# Antibody Fv variants against an Acetobacteraceae ester cyclase

Target ester cyclase: MSPAEEANAAAIRAFYAELWEQGDLSRLPALMHEEVAFQGTFGQVMRGHDAFAAYVRSVRLAFSEYRCDVRDLLAQDDRVAARVGFSGRHEAGPFLDFPPTGRNLTWEGVGFFRLEAGRIRHLWVMGDMLGLLGQLKG

Starting Fv, numbered sequentially along each chain: VH: QVQLQESGPGLVKPSQTLSLTCSFSGFSLSRLDSAVGWIRQPSGKGLEWLAHITSLDLKYYNPSLKSRLTISKDTSKNQVSLKITSVTAADTAVYFCAHLNAFIGAFDYWGQGTLVTVSS VL: DIQMTQSTSSLSASVGDRVTITCRASQSVRDFLNWYQQKPGKAVKLLIYYADILHSGVPSRFSGSGSGTDYTLTISSLQQEDFATYFCQQSFTVYFTFGQGTKLEIK

In silico complex, binder last:
């Protein structure tokens, strides 16, 4: 990998570790462009730091012991693709309009990122919704 | 652009069943982040959530009214319906339907409301 | 059942004032707290969700704060179009409850 590709890969690992696993949203300006455009698992295109912060909170507030593990990552030019595993205990709030189930949930997702000057400019995410919904239903 | 429109009978006699329909456009109840809810407001009073229905056909009812409420959807027609049985004067209100963003847990788009009067 | 209380039913203020509206939950709602604006003849509008995040298109003079049981909506410099009734609502449970509302009137 080029030095720029290595830096982009490191930025995406930091994105998952700091914003998602640690929940440190103060890191948003360093990791994401002010006009970042993103499409979450649910398909809606959203823009900006405030919308992304809301998205992270909508997931993390539902769980205790939330974890995020980058399982595979490829970087080429200004793009990164990552396969990521998520887990948490669904006890701390509603998730996808399900009341707390008390279960440990696990799911995977894939993210496709485009970076500009080392910060995320575009993000597309797809997750294993059938697996996740099966666990929520019990 | 998201739009919701309520329709209902205007006037209902006590003990009858009130039937309301919400017709919407600009979103689909086939998406996991979408739900539709009903909220009412008696004259000069606050907002009272009645029920909502999700894309997965999960149905949640206000516990104080649950025995009288039935919510249903017709995804192909972009409609959600609410029935309230055994109405009394206390059910006189403006009835709103609203889009619930299940992702954020908030009613982000509302209809204009329809007045229903229960009168003997 | 989570009770939401807006202790002030009516509030008078002048254009340019800083206005604060409060909301108390009967138990912690862990930031699952939304604010709405209602004007006669207009659709109800979502202003704030997750206690402090502005909904798209809401002017920056609106802000939310608070945690646990106590929440606040602030209008930093009141405008003519802000005279309305304001409601809080909890979504910590899927059985939603609203506050009674606070009507903001021109002094």
């Amino acid at each position: 990998m080029s030095p720029a590709e290595e830096a982009n890969a490191a930025a995406i690992r930091a994105f998952y570790a700091e914003l998602w696993e640690q929940g440190d949203l103060s890191r948003l300006p360093a990791l994401m462009h002010e006009e970042v455009a993103f499409q979450g698992t649910f398909g809606q295109v959203m823009r900006g730091h405030d919308a992304f912060a809301a998205y992270v909170r909508s997931v993390r507030l539902a769980f205790s012991e939330y974890r995020c593990d980058v399982r595979d990552l490829l970087a080429q030019d200004d793009r990164v693709a990552a396969r990521v595993g998520f887990s948490g205990r669904h006890e701390a709030g509603p998730f996808l309009d399900f009341p707390p189930t008390g279960r440990n949930l696990t799911w995977e997702g894939v993210g496709f990122f485009r970076l500009e000057a080392g910060r995320i400019r575009h993000l597309w995410v797809m997750g294993d919704m059938l697996g996740l919904l099966g666990q929520l239903k019990g | 652009q998201v739009q919701l429109q309520e329709s209902g009978p205007g006037l209902v006699k006590p003990s009858q069943t009130l039937s309301l329909t919400c017709s919407f456009s600009g979103f689909s109840l086939s998406r996991l982040d979408s739900a539709v809810g009903w909220i009412r407001q008696p004259s000069g009073k606050g907002l009272e959530w009645l029920a909502h229905i999700t894309s997965l056909d999960l149905k949640y009812y206000n516990p104080s009214l649950k025995s009288r409420l039935t919510i249903s959807k017709d995804t192909s027609k972009n409609q959600v319906s609410l029935k309230i049985t055994s109405v009394t004067a206390a059910d006189t209100a403006v009835y709103f339907c609203a889009h619930l963003n299940a992702f954020i847990g908030a009613f982000d788009y509302w209809g204009q409301g329809t007045l229903v009067t229960v009168s003997s | 059942d989570i009770q939401m209380t807006q202790s002030t039913s009516s509030l008078s203020a002048s254009v340019g004032d800083r206005v604060t509206i409060t909301c108390r939950a009967s138990q912690s709602v862990r930031d699952f707290l939304n604010w709405y604006q209602q004007k006669p003849g207009k659709a109800v509008k979502l202003l704030i969700y997750y206690a402090d995040i502005l909904h798209s298109g809401v002017p920056s003079r609106f802000s939310g704060s608070g945690s646990g049981t106590d929440y606040t909506l602030t209008i930093s410099s009141l405008q003519q179009e802000d005279f309305a009734t304001y409601f809080c609502q909890q979504s910590f449970t899927v059985y939603f409850t609203f506050g009674q509302g606070t009507k903001l009137e021109i002094k």

All structures and binding effects here were predicted by a model, and experiments might show otherwise.

1. VL F32A removed an aromatic ring from CDR-L1. Its contacts were unknown, since the starting design could not be placed reliably on the target. The mutation was predicted to diminish binding. Placement remained uncertain, leaving no structural explanation.

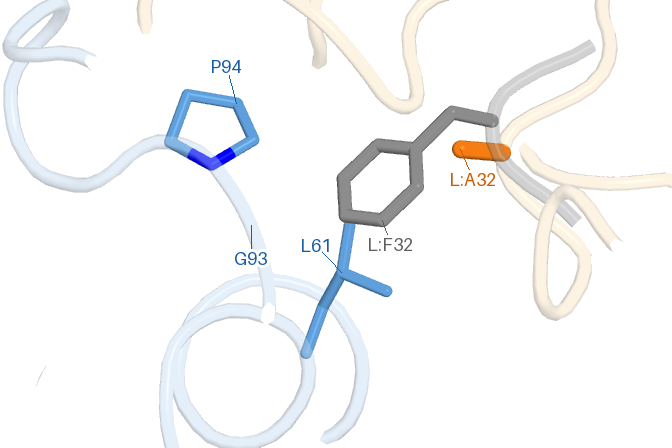
VL F32A near target Leu61, Gly93 and Pro94, with the old side chain gray, the new one orange and target residues blue. Only one of the repeated predictions is pictured each time, with dashes for its possible hydrogen bonds; the text goes by what most predictions agree on, which may be fewer bonds.

2. VL V94A shortened a CDR-L3 valine of the starting design, its partners likewise unknown. This design was predicted to bind more weakly, again without a dependable binding mode to interpret.

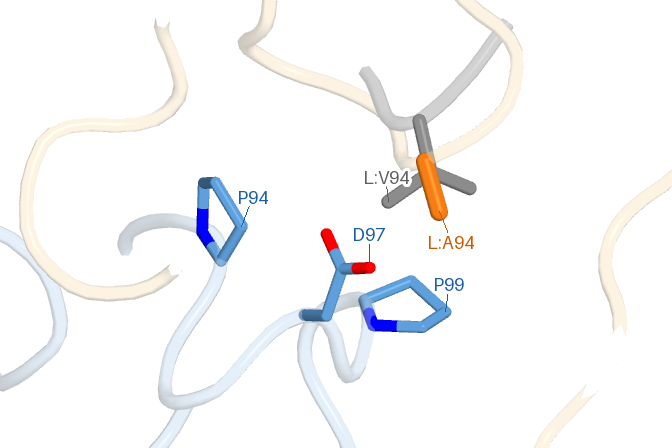
VL V94A with target Pro94, Asp97 and Pro99.

3. VH L100H, VL R30W and VL D52Q changed CDR-H3, CDR-L1 and CDR-L2 residues with no established contacts. Together they were predicted to diminish binding. The interface stayed unresolved, and the starting design was retained.

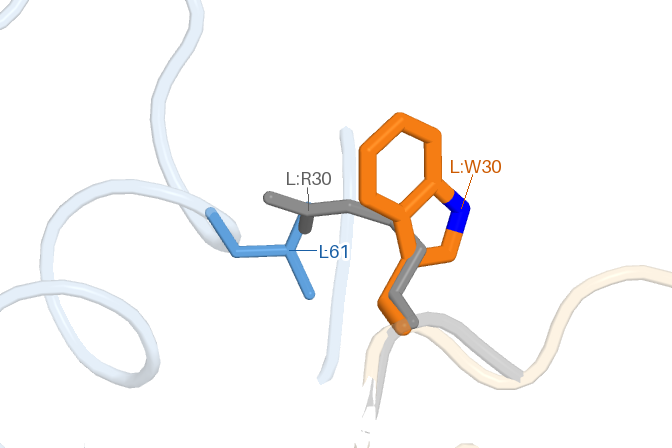
VL R30W near target Leu61, with the old binder overlaid on the new pose.

4. VH A102I enlarged a CDR-H3 alanine whose surroundings were uncertain. The design was predicted to bind far more tightly and became the best design so far. It now adopted a well-defined pose, with VH Ile102 against target Leu96 and Asp97. The larger side chain probably reached a surface that alanine could not.

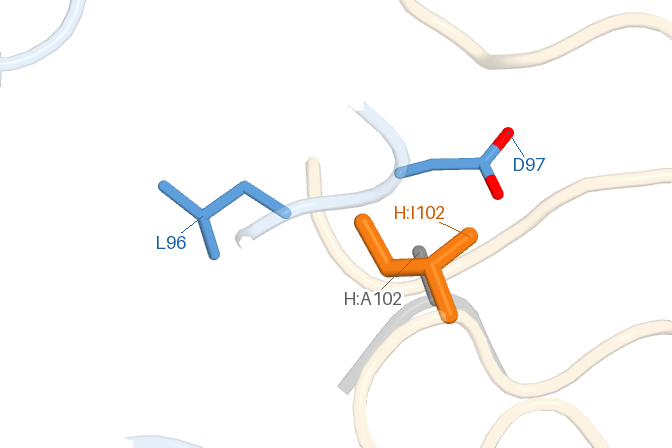
VH A102I with target Leu96 and Asp97.

5. VH L32Q replaced a CDR-H1 leucine that rested against target Phe42, Met129 and Leu133. It was predicted to diminish binding greatly and was dropped. The pose became unreliable again, suggesting that this hydrophobic patch accommodated a polar amide poorly.

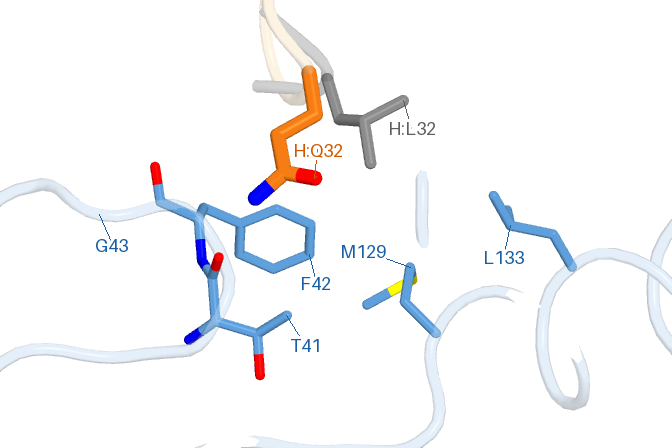
VH L32Q overlaid on the earlier design's pose, with target Phe42, Met129 and Leu133.

6. VH G105R put arginine in place of a CDR-H3 glycine that had no consistent target contact. Predicted to boost binding, it was carried forward. The arginine lay against target Pro94 and formed a salt bridge with Asp97, so reach and complementary charge probably helped. Elsewhere, the VH Phe103 backbone gained a hydrogen bond to target Ser58, while VH Arg31 lost one to the target Phe42 backbone.

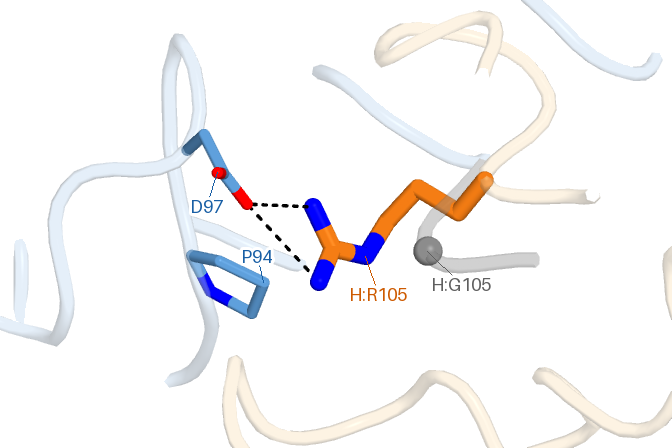
VH G105R with target Pro94 and Asp97.

7. VL V29I enlarged a CDR-L1 valine that did not steadily engage the target. Predicted binding was essentially unchanged, and valine stayed. Isoleucine made no lasting contact either, which likely explained the indifference.

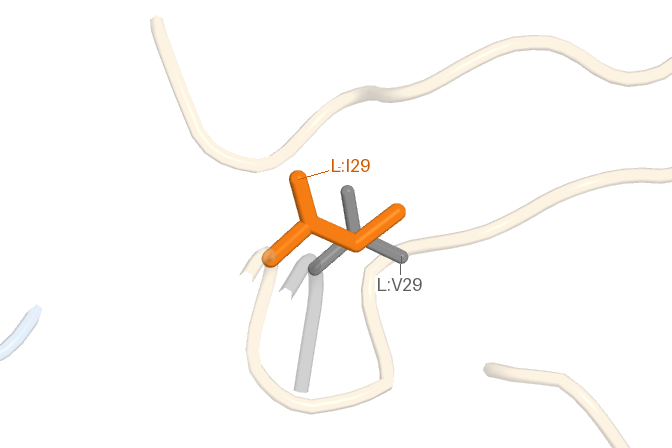
VL V29I, with no target residue close enough to draw.

8. VH L32I altered the branching of a leucine that contacted target Phe42 and Met129 and shared a backbone hydrogen bond with the former. The design was predicted to bind about as tightly, and leucine was retained. Isoleucine only brushed target Thr41, Phe42 and Met129. Compared with glutamine, this suggested that nonpolar character mattered more than exact shape.

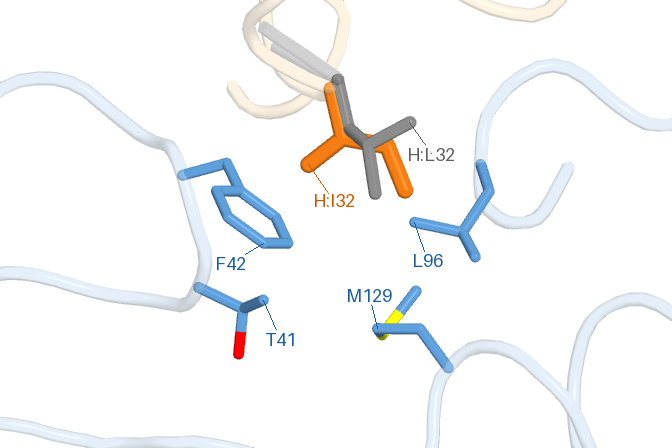
VH L32I with target Thr41, Phe42 and Met129.

9. VL F32A, I53T and F92L came together. VL Phe32 had contacted target Ser58 and Leu61, VL Ile53 had met target Asp50 and Ala54, and VL Phe92 had grazed the target's Ala92–Pro94 stretch. The combination was predicted to bind more tightly and became the best design so far. VL Leu92 now sat against target Leu61, which VL Ala32 scarcely reached. VL Thr53 still met target Asp50, and VL Asp31 gained a salt bridge with target Arg57. Smaller side chains may have let the loops settle, but no mutation could be credited alone, and F32A had been unfavorable in the starting design.

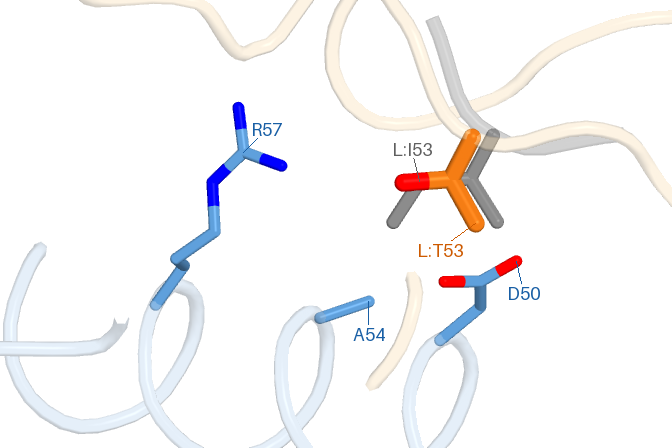
VL I53T with target Asp50, Ala54 and Arg57.

10. VH R105I exchanged the arginine that touched target Pro94 and paired with Asp97. The design was predicted to bind more weakly, so arginine stayed. Isoleucine merely skimmed target Pro94 and could form no salt bridge. Contacts gained elsewhere apparently did not make up for losing a long, charged side chain.

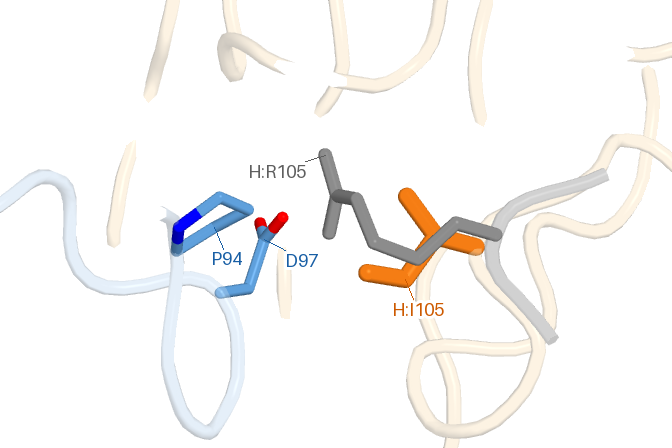
VH R105I with target Pro94 and Asp97.

11. VL R30F, A32F and V94H were combined. VL Arg30 had hydrogen-bonded to the backbone of target Leu61 and Ala92, VL Ala32 had grazed target Leu61, and VL Val94 had contacted target Asp97 and Pro99. The set was predicted to diminish binding sharply and was discarded. Both phenylalanines met target Leu61 and histidine kept Pro99, but the arginine's hydrogen bonds vanished. The pose shifted, costing VH Tyr60, VH Phe103 and VL Tyr49 contacts, so the damage probably extended beyond the mutated sites.

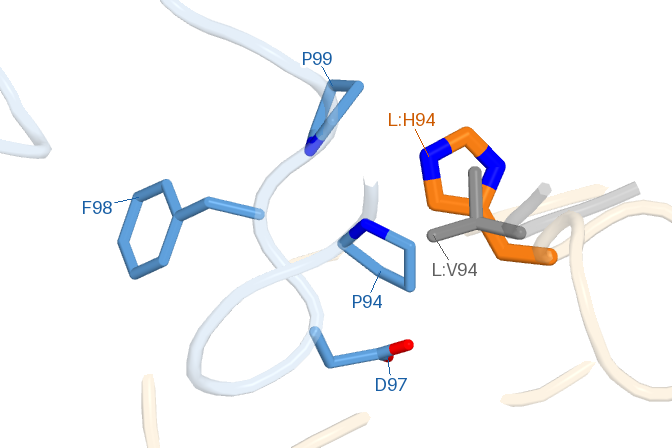
VL V94H with target Pro94, Asp97, Phe98 and Pro99.

12. VH L56W and L58I in CDR-H2 accompanied VL A32R. Both leucines had contacted target Phe98, VH Leu56 also reaching target Leu133, while the alanine lightly touched target Leu61. This design was predicted to bind more weakly and was set aside. Tryptophan kept only target Leu133, and isoleucine kept Phe98. VL Arg32 bonded to the backbone of target Leu61 and Ala92, while VL Arg30 lost hold of that leucine. The two arginines may have competed for one site.

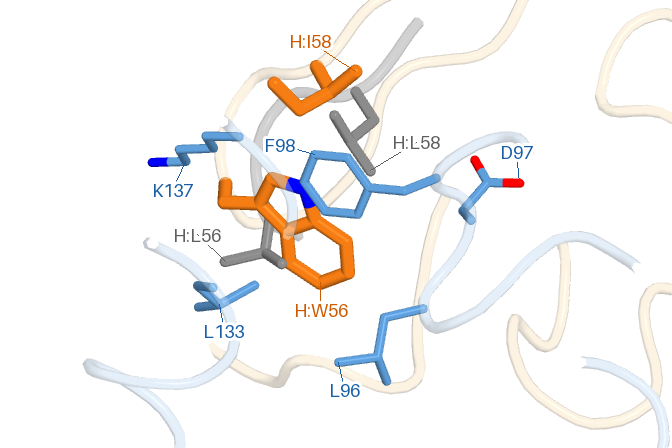
VH L56W and L58I with target Phe98, Leu133 and Lys137.

13. VH L32V, L56G and F103P shrank three hydrophobic residues. VH Leu32 had contacted target Phe42; VH Leu56, target Phe98 and Leu133; and VH Phe103 in CDR-H3, target Phe42, Gln44, Tyr55 and Leu96. Predicted to bind far more weakly, the design was dropped. Valine still met target Phe42, but glycine made no stable contact and proline kept only the backbone bond to target Ser58. Lost nonpolar packing was the likely cause, though each mutation's share was unknown.

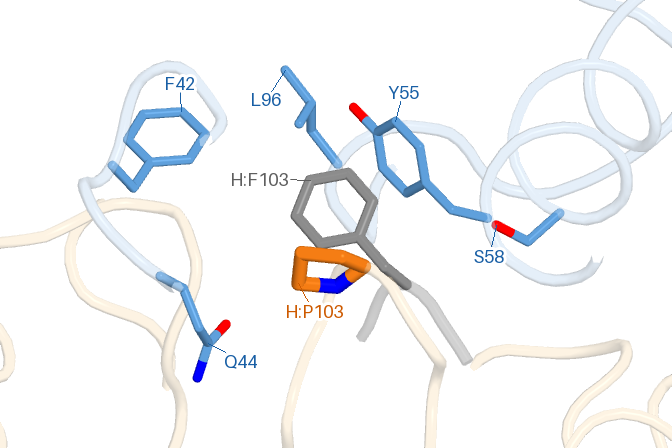
VH F103P with target Phe42, Gln44, Tyr55, Ser58 and Leu96.

14. VH I102E introduced an acid where isoleucine lay against target Leu96 and Asp97. Predicted binding hardly changed, and isoleucine remained. Glutamate contacted target Asp97 despite their like charges, a tolerance the contacts did not readily explain. Extending beyond alanine may have mattered more here than hydrophobicity.

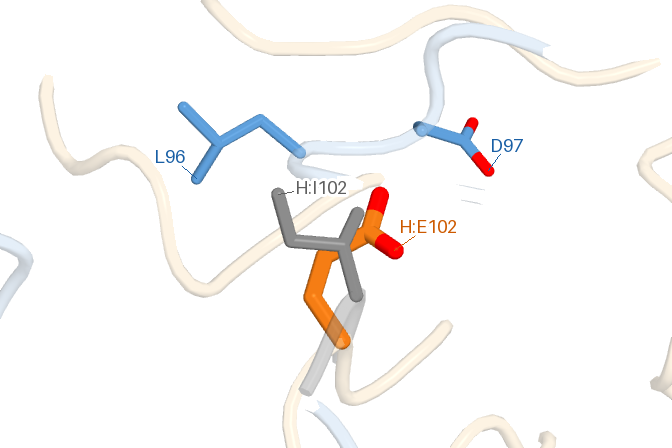
VH I102E with target Leu96 and Asp97.

15. VH Y60V and F103N were joined by VL T53Q. VH Tyr60 had bonded to the target Asp97 backbone and touched Pro99, VH Phe103 had nestled among target Phe42, Gln44, Tyr55 and Leu96, and VL Thr53 had met target Asp50. The mutations were predicted to diminish binding greatly and were not kept. Valine only grazed target Asp97, asparagine retained just target Tyr55 and the backbone bond to Ser58, and glutamine still met target Asp50. Losing the aromatic contacts was the likeliest reason, although neither ring was tested alone.

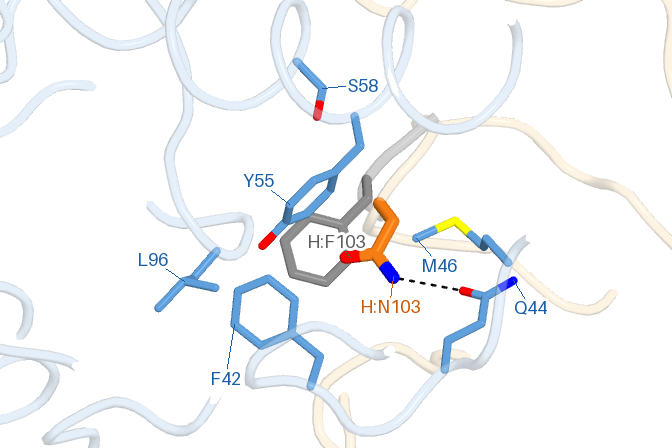
VH F103N with target Phe42, Tyr55, Ser58 and Leu96.

16. VH R31Y replaced a CDR-H1 arginine hydrogen-bonded to the target Gly43 backbone. Binding was predicted to stay about level, and arginine was retained. Tyrosine found no consistent partner, suggesting that the original bond contributed little.

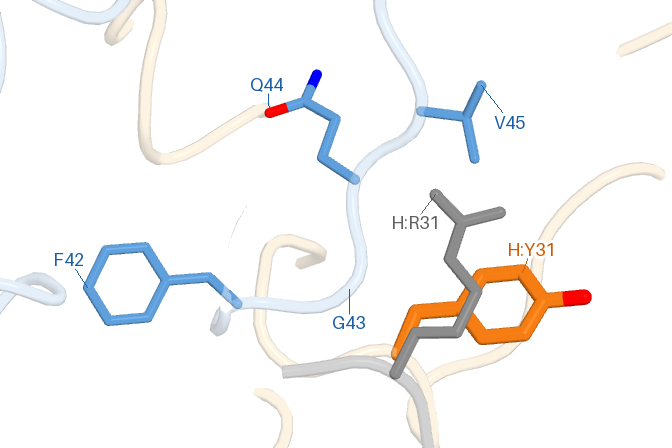
VH R31Y with target Phe42, Gly43 and Gln44.

17. VH L56M and I104M came with VL Y50L. VH Leu56 had contacted target Phe98 and Leu133, VH Ile104 had no regular partner, and VL Tyr50 in CDR-L2 had lain along target Ala54, Arg57 and Ser58. The combination was predicted to boost binding and was kept. VH Met56 retained target Leu133, VH Met104 remained unengaged, and VL Leu50 kept target Ala54, Ser58 and its backbone bond to Arg57. VH Phe103 reached target Val59, and VH Arg105 traded its salt bridge for hydrogen bonds to target Ser58, while VL Asp31 also lost its salt bridge. A closer fit of CDR-H3 to the target helix may have helped, but the mutations' effects could not be separated.

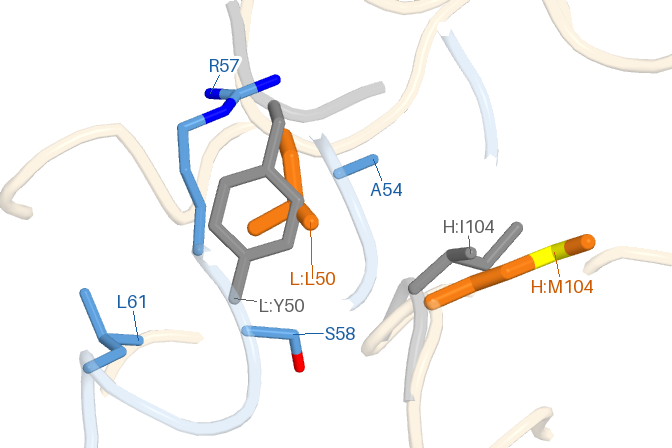
VL Y50L and VH I104M with target Ala54, Arg57, Ser58 and Leu61.

Design 17 was the best overall, with a confidently modelled interface, and was predicted to bind far more tightly than the start. It carried VH L56M, A102I, I104M and G105R, with VL F32A, Y50L, I53T and F92L.

Its sequence: VH: QVQLQESGPGLVKPSQTLSLTCSFSGFSLSRLDSAVGWIRQPSGKGLEWLAHITSMDLKYYNPSLKSRLTISKDTSKNQVSLKITSVTAADTAVYFCAHLNIFMRAFDYWGQGTLVTVSS VL: DIQMTQSTSSLSASVGDRVTITCRASQSVRDALNWYQQKPGKAVKLLIYLADTLHSGVPSRFSGSGSGTDYTLTISSLQQEDFATYFCQQSLTVYFTFGQGTKLEIK

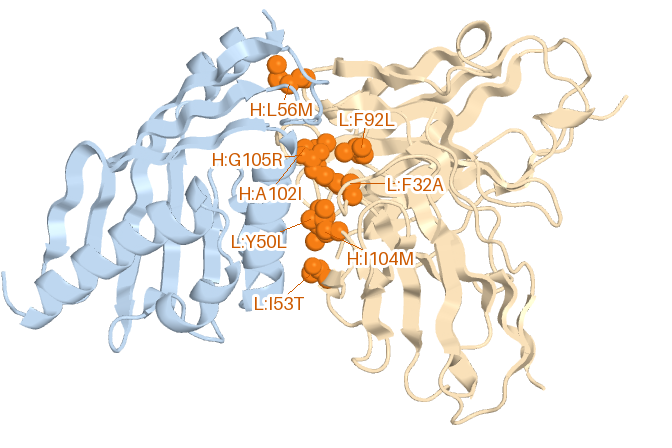
The final complex, with the target pale blue, the binder pale orange and side chains differing from the start as orange spheres.

The predictions favored nonpolar cover for the target's hydrophobic surface: leucine or isoleucine at VH 32 by target Phe42 and Met129, phenylalanine at VH 103 among target Phe42, Tyr55, Val59 and Leu96, and aliphatic residues at VH 56 and 58 by target Leu133 and Phe98. Along the target's Pro94–Pro99 loop, they favored something larger than alanine at VH 102, supported by VH Tyr60 and VL Val94. Arginine suited VH 105, where it could reach target Asp97 or Ser58, and VL 30, where it bonded to the target backbone at Leu61 and Ala92. Modestly sized residues at VL 50 and 53 fitted the target helix around Ala54.

Single mutations argued against glutamine at VH 32, alanine at VH 102 or VL 94, and glycine or isoleucine at VH 105. With less certainty, because the evidence came from combined mutations, the predictions also disfavored removing the rings at VH 60 and 103, cutting VH 56 to glycine, or crowding VL 30, 32 and 94 with bulky replacements.